# Design review: a minibinder for a DUF2442 domain-containing protein

The target is a DUF2442 domain-containing protein from Enterobacteriaceae.

Target sequence: MCVNVMIKQVWIADAMLWVELKDCRVLGTPLTRFPRLLQANERERLQYEIFSEGVRWPVPGEEIFLTDLFSLAAASAGS

Starting binder: NNLSASEARRRARRIAEKVMRRYFRRARKNGKSKKAAAAEAFRRVKRAFRSVFGEEGFDFDFAFDFSEED

Predicted structure:
Amino acid sequence: MCVNVMIKQVWIADAMLWVELKDCRVLGTPLTRFPRLLQANERERLQYEIFSEGVRWPVPGEEIFLTDLFSLAAASAGS
Amino acid sequence: NNLSASEARRRARRIAEKVMRRYFRRARKNGKSKKAAAAEAFRRVKRAFRSVFGEEGFDFDFAFDFSEED
């Protein structure tokens, strides 16, 4: 049985969304992919909810799934 | 040989990811938090590759593992 990966925390810095996973991986993706989050203020960016399938920001209405994060990791490791 | 612009960017992206991972691990070894290490590493990558990507032209993702036998 493969270990289910969960998000530990997220933060925004340098126009990037950084995602730390509980298995000690870090993913970084440009905020430009998430226009609502890009336009959000600091308070809205801090109001996120981690769930089993990903992370969401209710106020700006942005939702990012683990499958998107795994796709990013797979793309960077691809040939 | 003249590489296409997209091909050159893909090569530069791969190199940038390796540089990112290297600086992140170095910063972690120097006691920096994960946030600080990511910020430092990304700043160095942006500086090193500014002439290739431009500061506002960074439009690709990074993925790296920091659990390598800390």

Every complex described here is a computed model, and every binding outcome is a prediction drawn from such models, not a measurement.

## The binder's loop and strand

Round 1 puts arginine in place of binder Ala39, which grazes target Asp14, and valine in place of Ala63, which rests on target Ala73. Predicted affinity is about the same, so the starting binder remains the parent sequence, the design on which changes are made. Val63 adds target Leu27 to no evident benefit, while Arg39 finds no lasting partner.

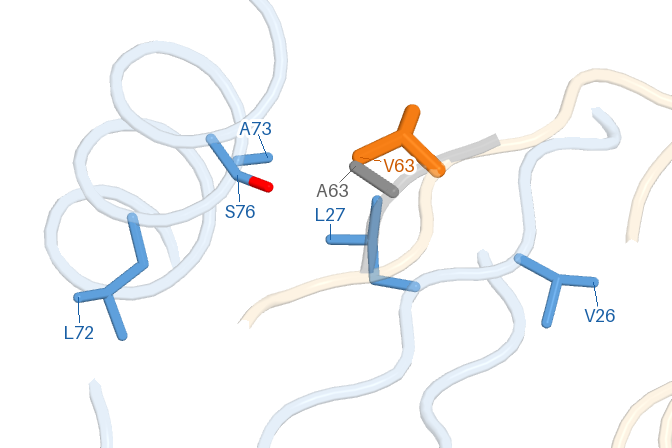
Valine in place of Ala63 near target Leu27 and Ala73, with the old side chain gray, the new one orange and target residues blue. Only one of the repeated predictions is pictured each time, with dashes for its possible hydrogen bonds; some don't hold up in repeat predictions, and the text doesn't count them.

Round 2 tries valine in place of Phe64 and asparagine in place of Phe66, strand residues that together cover target Trp18, Cys24, Arg25 and Val26. Predicted affinity holds roughly level. The binder shifts and loses most of that packing, but Val64 keeps the backbone hydrogen bond to target Val26, which may help explain the tolerance.

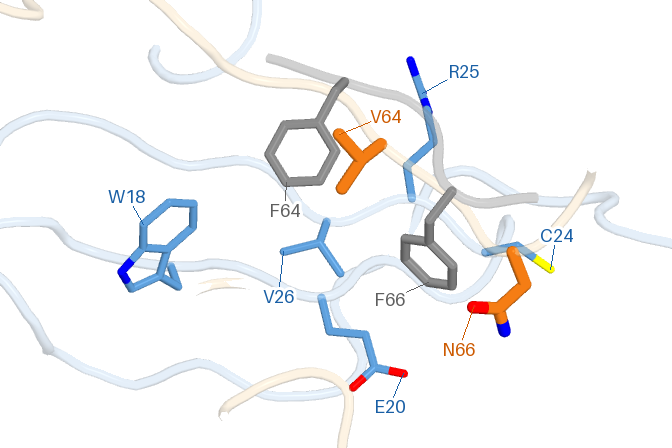
Valine in place of Phe64 and asparagine in place of Phe66, near target Trp18, Cys24 and Val26.

In round 3, arginine goes in place of Glu17 and methionine in place of Phe60, which brush target Ser76 and Pro30 respectively. There is little change in predicted affinity. Arg17 settles against target Ser76, while Met60 makes only glancing contacts.

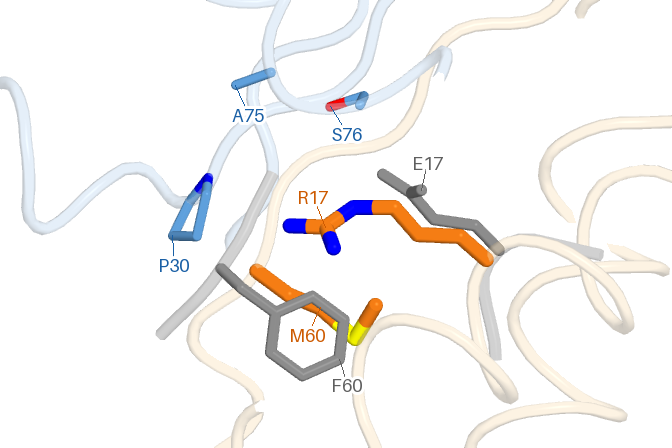
Methionine in place of Phe60 and arginine in place of Glu17, with target Pro30 and Ser76.

Round 4 brings isoleucine in place of Glu40, which has no stable target contact, and valine in place of Phe66, which lies on target Cys24, Arg25 and Val26. Predicted affinity stays much the same. Val66 loses Arg25 but forms a backbone hydrogen bond with Cys24, possibly an even trade.

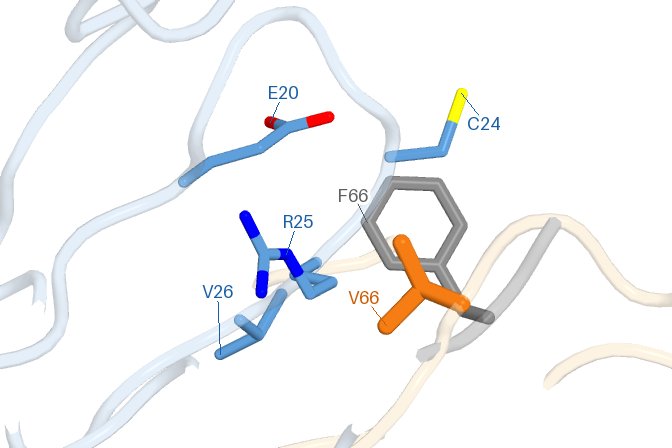
Valine in place of Phe66, beside target Cys24, Arg25 and Val26.

## The helices and the neighboring loop

Round 5 sets isoleucine in place of Glu17 and asparagine in place of Ala39, which lightly touch target Ser76 and Asp14 respectively. Predicted affinity increases, and both changes enter the parent sequence. Ile17 has no lasting contact, whereas Asn39 hydrogen-bonds to target Trp11, a plausible though unisolated source of the gain. The binder also shifts: its Phe64 now pairs backbones with target Gly28, and its Phe66 with target Val26.

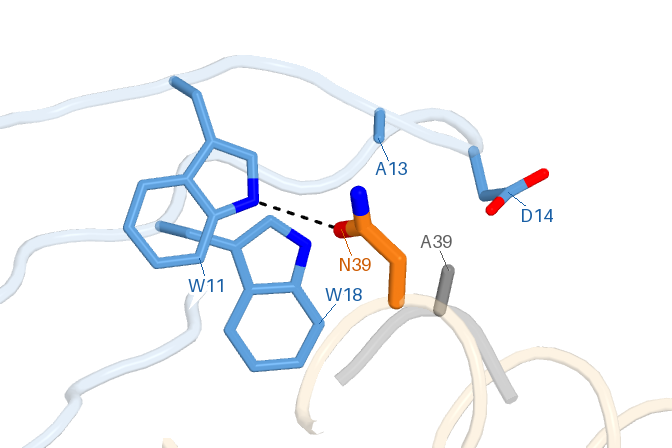
Asparagine in place of Ala39, near target Trp11 and Asp14.

Round 6 tests glutamine in place of Lys35, which lies against target Trp11, and tyrosine in place of Asp61, which forms a salt bridge with target Arg33. Predicted affinity decreases, and neither is kept. Gln35 retains Trp11, and Tyr61 reaches target Leu69, Leu72 and Ala73 as the binder moves. The new packing may not repay the lost charge pair.

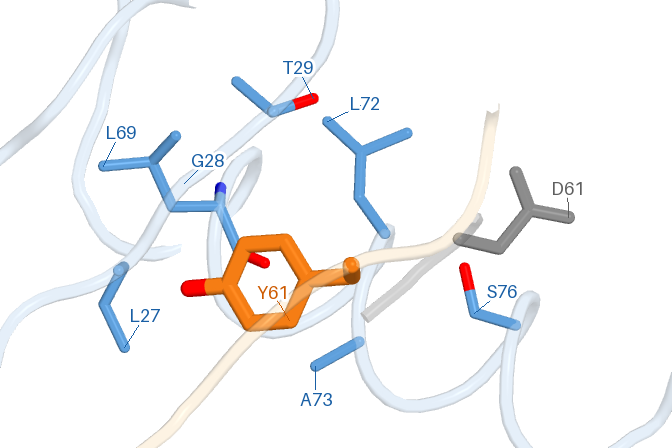
Tyrosine in place of Asp61 near target Leu69, Leu72 and Ala73, with the old binder overlaid on the new pose.

For round 7, the changes are phenylalanine in place of Lys35, on target Trp11, and tyrosine in place of Ala38, on target Trp18. Predicted affinity decreases sharply, and the pair is dropped. The model gives no reliable binding arrangement, so contacts cannot be read. One possibility is that tyrosine cannot fit where alanine's methyl group meets the tryptophan.

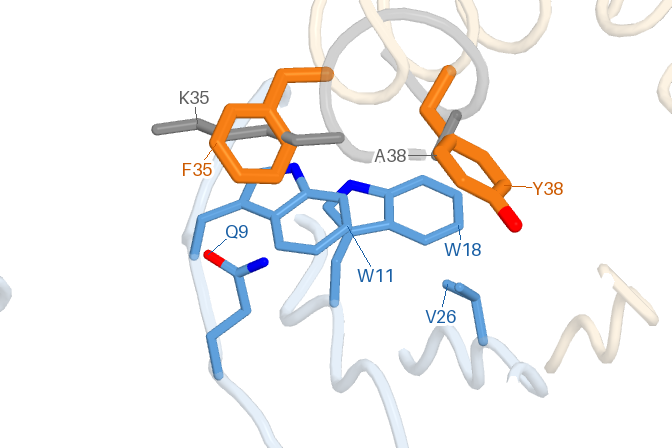
Tyrosine in place of Ala38 and phenylalanine in place of Lys35, with target Trp11 and Trp18.

Round 8 puts tyrosine in place of Phe60, which skims target Pro30 and Arg33, and isoleucine in place of Phe62, which meets target Ser76. With predicted affinity decreasing, the parent sequence stands. Tyr60 stays peripheral, while Ile62 contacts target Pro30 and hydrogen-bonds through its backbone to target Thr29. These contacts do not explain the loss.

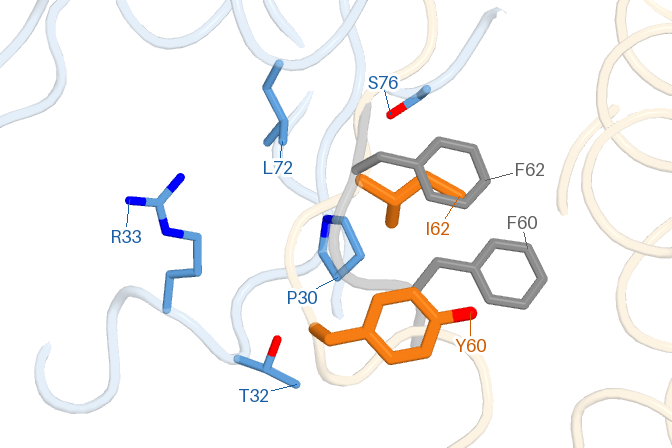
Isoleucine in place of Phe62 and tyrosine in place of Phe60, near target Pro30, Arg33 and Ser76.

Round 9 introduces tyrosine in place of both Lys46, marginally touching target Asp14, and Asp59, marginally touching target Pro30 and Thr32. A large decrease in predicted affinity rules the pair out. Tyr46 finds no steady partner, and Tyr59 lies on target Met16 and Pro30. Binder Asp61 loses its salt bridge to target Arg33, which may account for part of the drop.

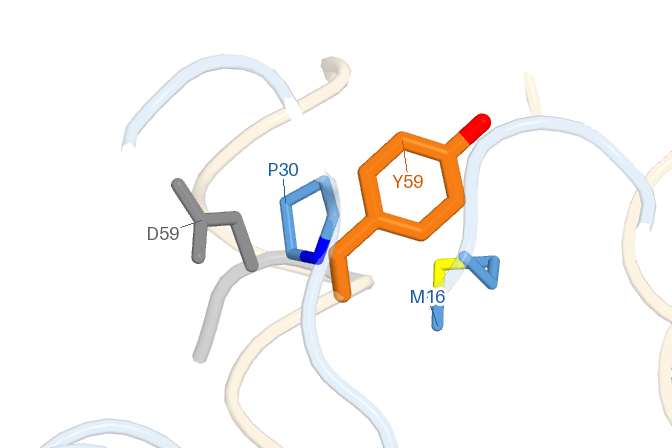
Tyrosine in place of Asp59 near target Met16 and Pro30, with the old binder overlaid on the new pose.

## The second helix and strand against the target's sheet

Round 10 has arginine in place of Lys34, which pairs with target Glu20, and tyrosine in place of Phe64, which sits on target Met16 and Gly28. Predicted affinity barely moves, and the parent sequence stays. Arg34 keeps the packing without the salt bridge, and Tyr64 only grazes target Val26. Why these losses cost so little is unclear.

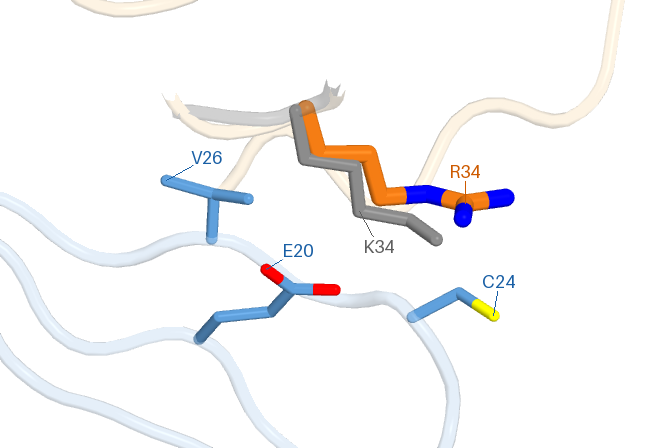
Arginine in place of Lys34, beside target Glu20, Cys24 and Val26.

Round 11 uses histidine in place of Phe42, which covers target Asp14, Met16 and Trp18, and arginine in place of Phe66, which covers target Trp18 and Val26. Predicted affinity decreases, so both are set aside. In a shifted pose, His42 still meets Met16 and Trp18, but Arg66 touches only target Cys24 and loses the backbone bond to Val26. Polar side chains probably suit this hydrophobic patch less well.

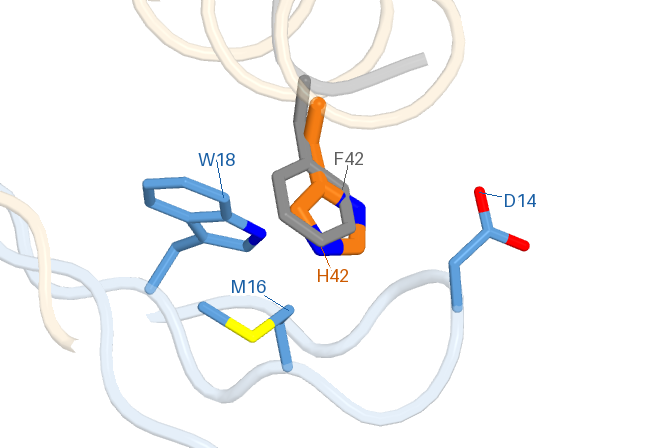
Histidine in place of Phe42, with target Asp14, Met16 and Trp18.

Round 12 combines alanine in place of Lys34, which contacts target Glu20, Cys24 and Val26, with leucine in place of Asp65, which rests on target Leu27. Predicted affinity increases, making this the parent sequence. Ala34 still touches Glu20, without a salt bridge, while Leu65 spans target Arg25, Leu27 and Phe70. Replacing a charge with a hydrocarbon against these largely nonpolar neighbors likely helps, though neither change is tested alone.

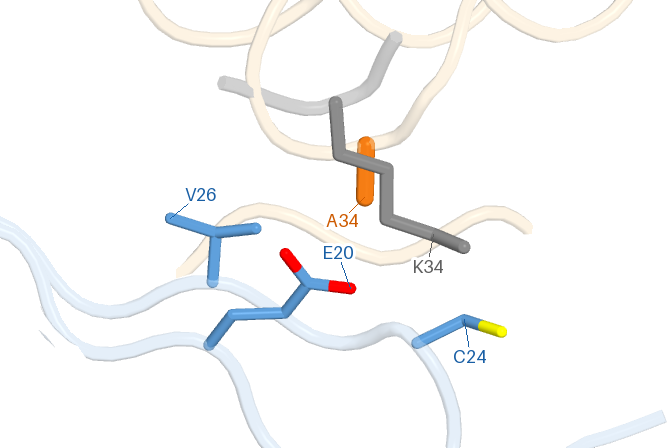
Alanine in place of Lys34, near target Glu20, Cys24 and Val26.

In round 13, valine stands in place of Phe42, on target Asp14, Met16 and Trp18, and leucine in place of Arg43, which forms a salt bridge with that aspartate. Predicted affinity decreases, and the changes are discarded. Val42 reaches only Trp18, and Leu43 has no stable contact, suggesting that the ring, the charge or both matter.

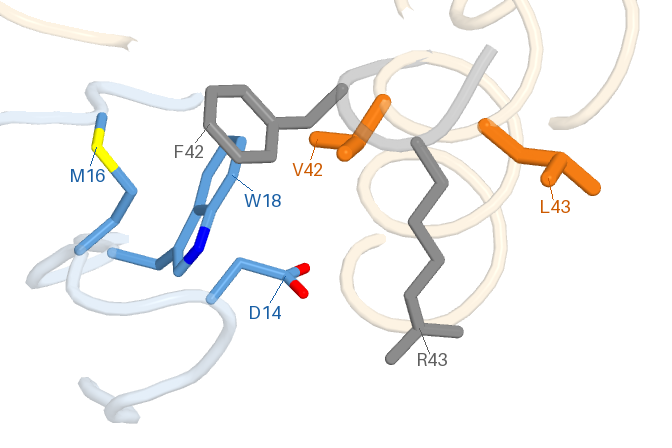
Valine in place of Phe42 and leucine in place of Arg43, with target Asp14, Met16 and Trp18.

## Target Trp11 and the binder's loop

Round 14 tries leucine in place of Lys35, on target Trp11, and tyrosine in place of Ala63, which nestles against target Leu72 and Ala73 and hydrogen-bonds through its backbone to target Ser76. The result is a decrease in predicted affinity, and neither carries forward. Leu35 keeps Trp11, but Tyr63 exchanges Leu72 and Ser76 for target Leu27, perhaps because its ring is too bulky for the original spot.

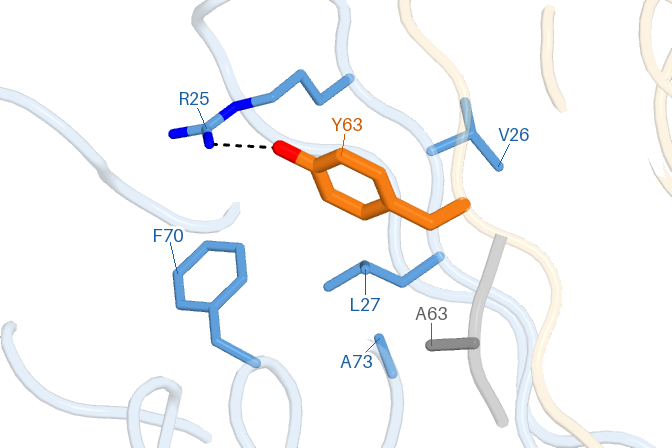
Tyrosine in place of Ala63 near target Leu27 and Ala73, with the old binder overlaid on the new pose.

Round 15 starts from those same contacts, with arginine in place of Lys35 and proline in place of Ala63. Predicted affinity is essentially unchanged, and the parent sequence stays. Arg35 lies on target Trp11 and hydrogen-bonds to target Gln9. Compact Pro63 keeps target Leu72 and Ala73 but loses the bond to Ser76, so gains and losses may cancel.

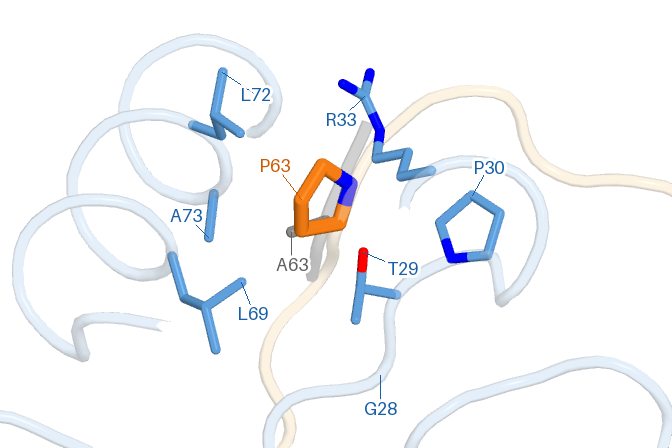
Proline in place of Ala63, near target Thr29, Leu72 and Ala73.

Round 16 pairs arginine in place of Lys35, on target Trp11, with isoleucine in place of Phe60, on target Thr32. Predicted affinity increases, and both join the parent sequence. Arg35 again adds the hydrogen bond to target Gln9, while Ile60 only brushes target Met16 and Pro30. That bond may help, but it brought no net gain in round 15, so isoleucine may contribute too.

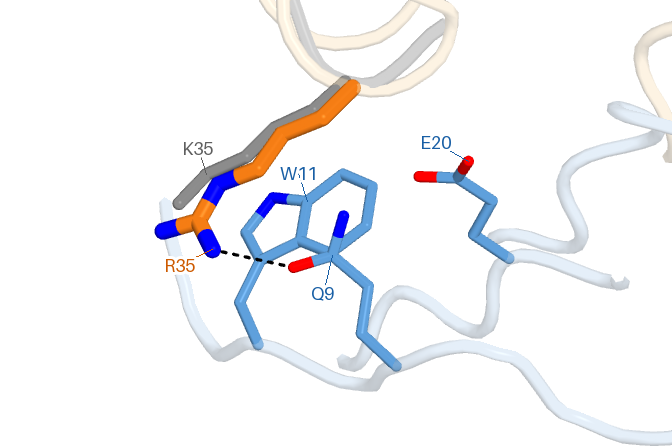
Arginine in place of Lys35, beside target Gln9 and Trp11.

## Around target Trp18 and the paired strands

Round 17 puts valine in place of Phe62, which has only faint contacts, and tryptophan in place of Phe64, which covers target Met16 and Trp18 and pairs backbones with target Gly28. Predicted affinity decreases steeply, and the parent sequence is retained. Val62 remains marginal, while Trp64 moves to a patch including target Leu27 and Phe70, abandoning the Gly28 bond. The larger ring probably disrupts the strand's alignment.

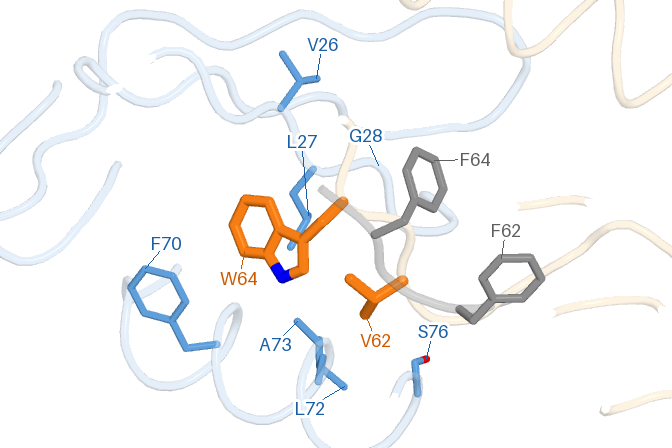
Tryptophan in place of Phe64 and valine in place of Phe62 near target Leu27, Gly28 and Phe70, with the old binder overlaid on the new pose.

Round 18 tests phenylalanine in place of Met20, which now lacks a stable contact, and arginine in place of Lys46, which grazes target Asp14. Predicted affinity decreases greatly, and neither is adopted. Phe20 reaches target Trp18 and Arg46 forms a salt bridge with Asp14, but contacts with target Cys24 and Gln9 are lost. The added ring may displace neighboring parts of the binder.

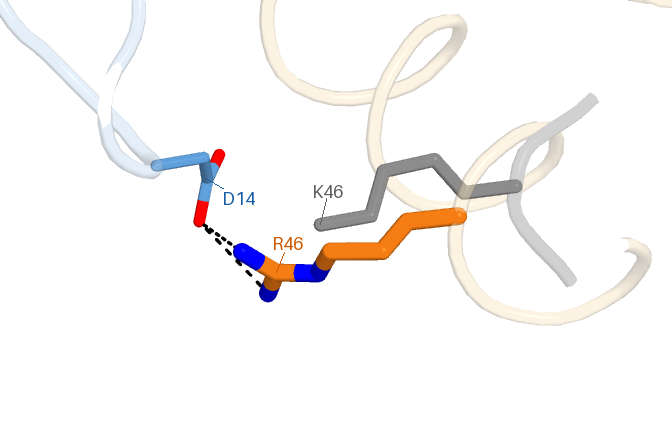
Arginine in place of Lys46, with target Asp14.

Round 19 brings arginine in place of Lys18, which has no steady partner, and valine in place of Phe66, which lies on target Trp18 and Val26. Predicted affinity decreases, leaving the parent sequence intact. Arg18 stays unengaged, the binder shifts, and Val66 meets only target Arg25, losing the backbone bond to Val26. Valine was tolerated in round 4, so the ring seems to matter more once it sits on Trp18.

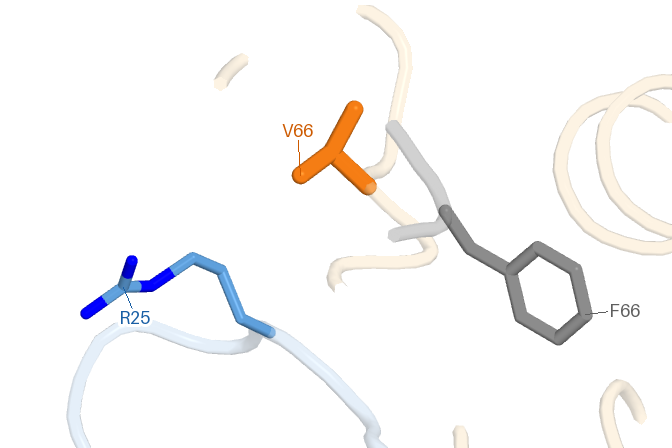
Valine in place of Phe66 near target Arg25, with the old binder overlaid on the new pose.

## The whole interface

The best design comes from round 16 and carries Ile17, Ala34, Arg35, Asn39, Ile60 and Leu65. Its predicted affinity is far above the starting binder's, and its interface is modeled with confidence.

Final binder: NNLSASEARRRARRIAIKVMRRYFRRARKNGKSARAAANEAFRRVKRAFRSVFGEEGFDIDFAFLFSEED

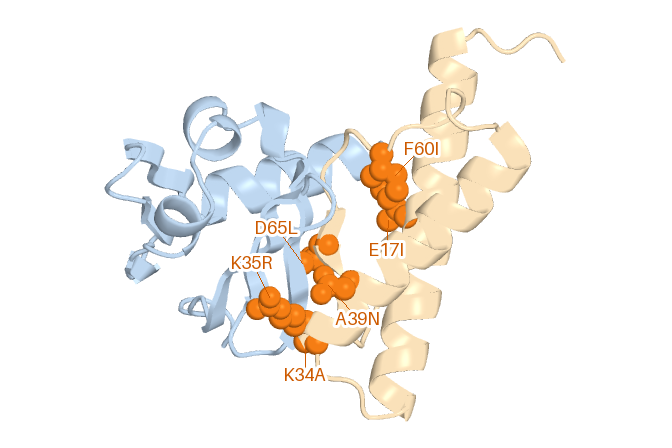
The final complex, with the target pale blue, the binder pale orange and side chains that differ from the start as orange spheres.

The predictions favor a binder that lays a helix and a strand over the target's sheet. On the helix, small Ala38 and aromatic Phe42 cover target Trp18. Polar side chains border them: Arg35 bonds to target Gln9, Asn39 to target Trp11 and Arg43 to target Asp14. On the strand, Phe64 and Phe66 also meet Trp18 and pair backbones with target Gly28 and Val26, while hydrophobic Leu65 faces target Leu27 and Phe70. A compact residue at binder position 63 suits target Leu72 and Ala73.

Because changes come in pairs, individual preferences remain inferences. The predictions lean against large rings at binder positions 20, 38, 59, 61 and 63, against tryptophan at 64, and against smaller or polar replacements at 42 and, in the final pose, 66. They favor preserving the fit around target Trp18 over adding contacts that disturb it.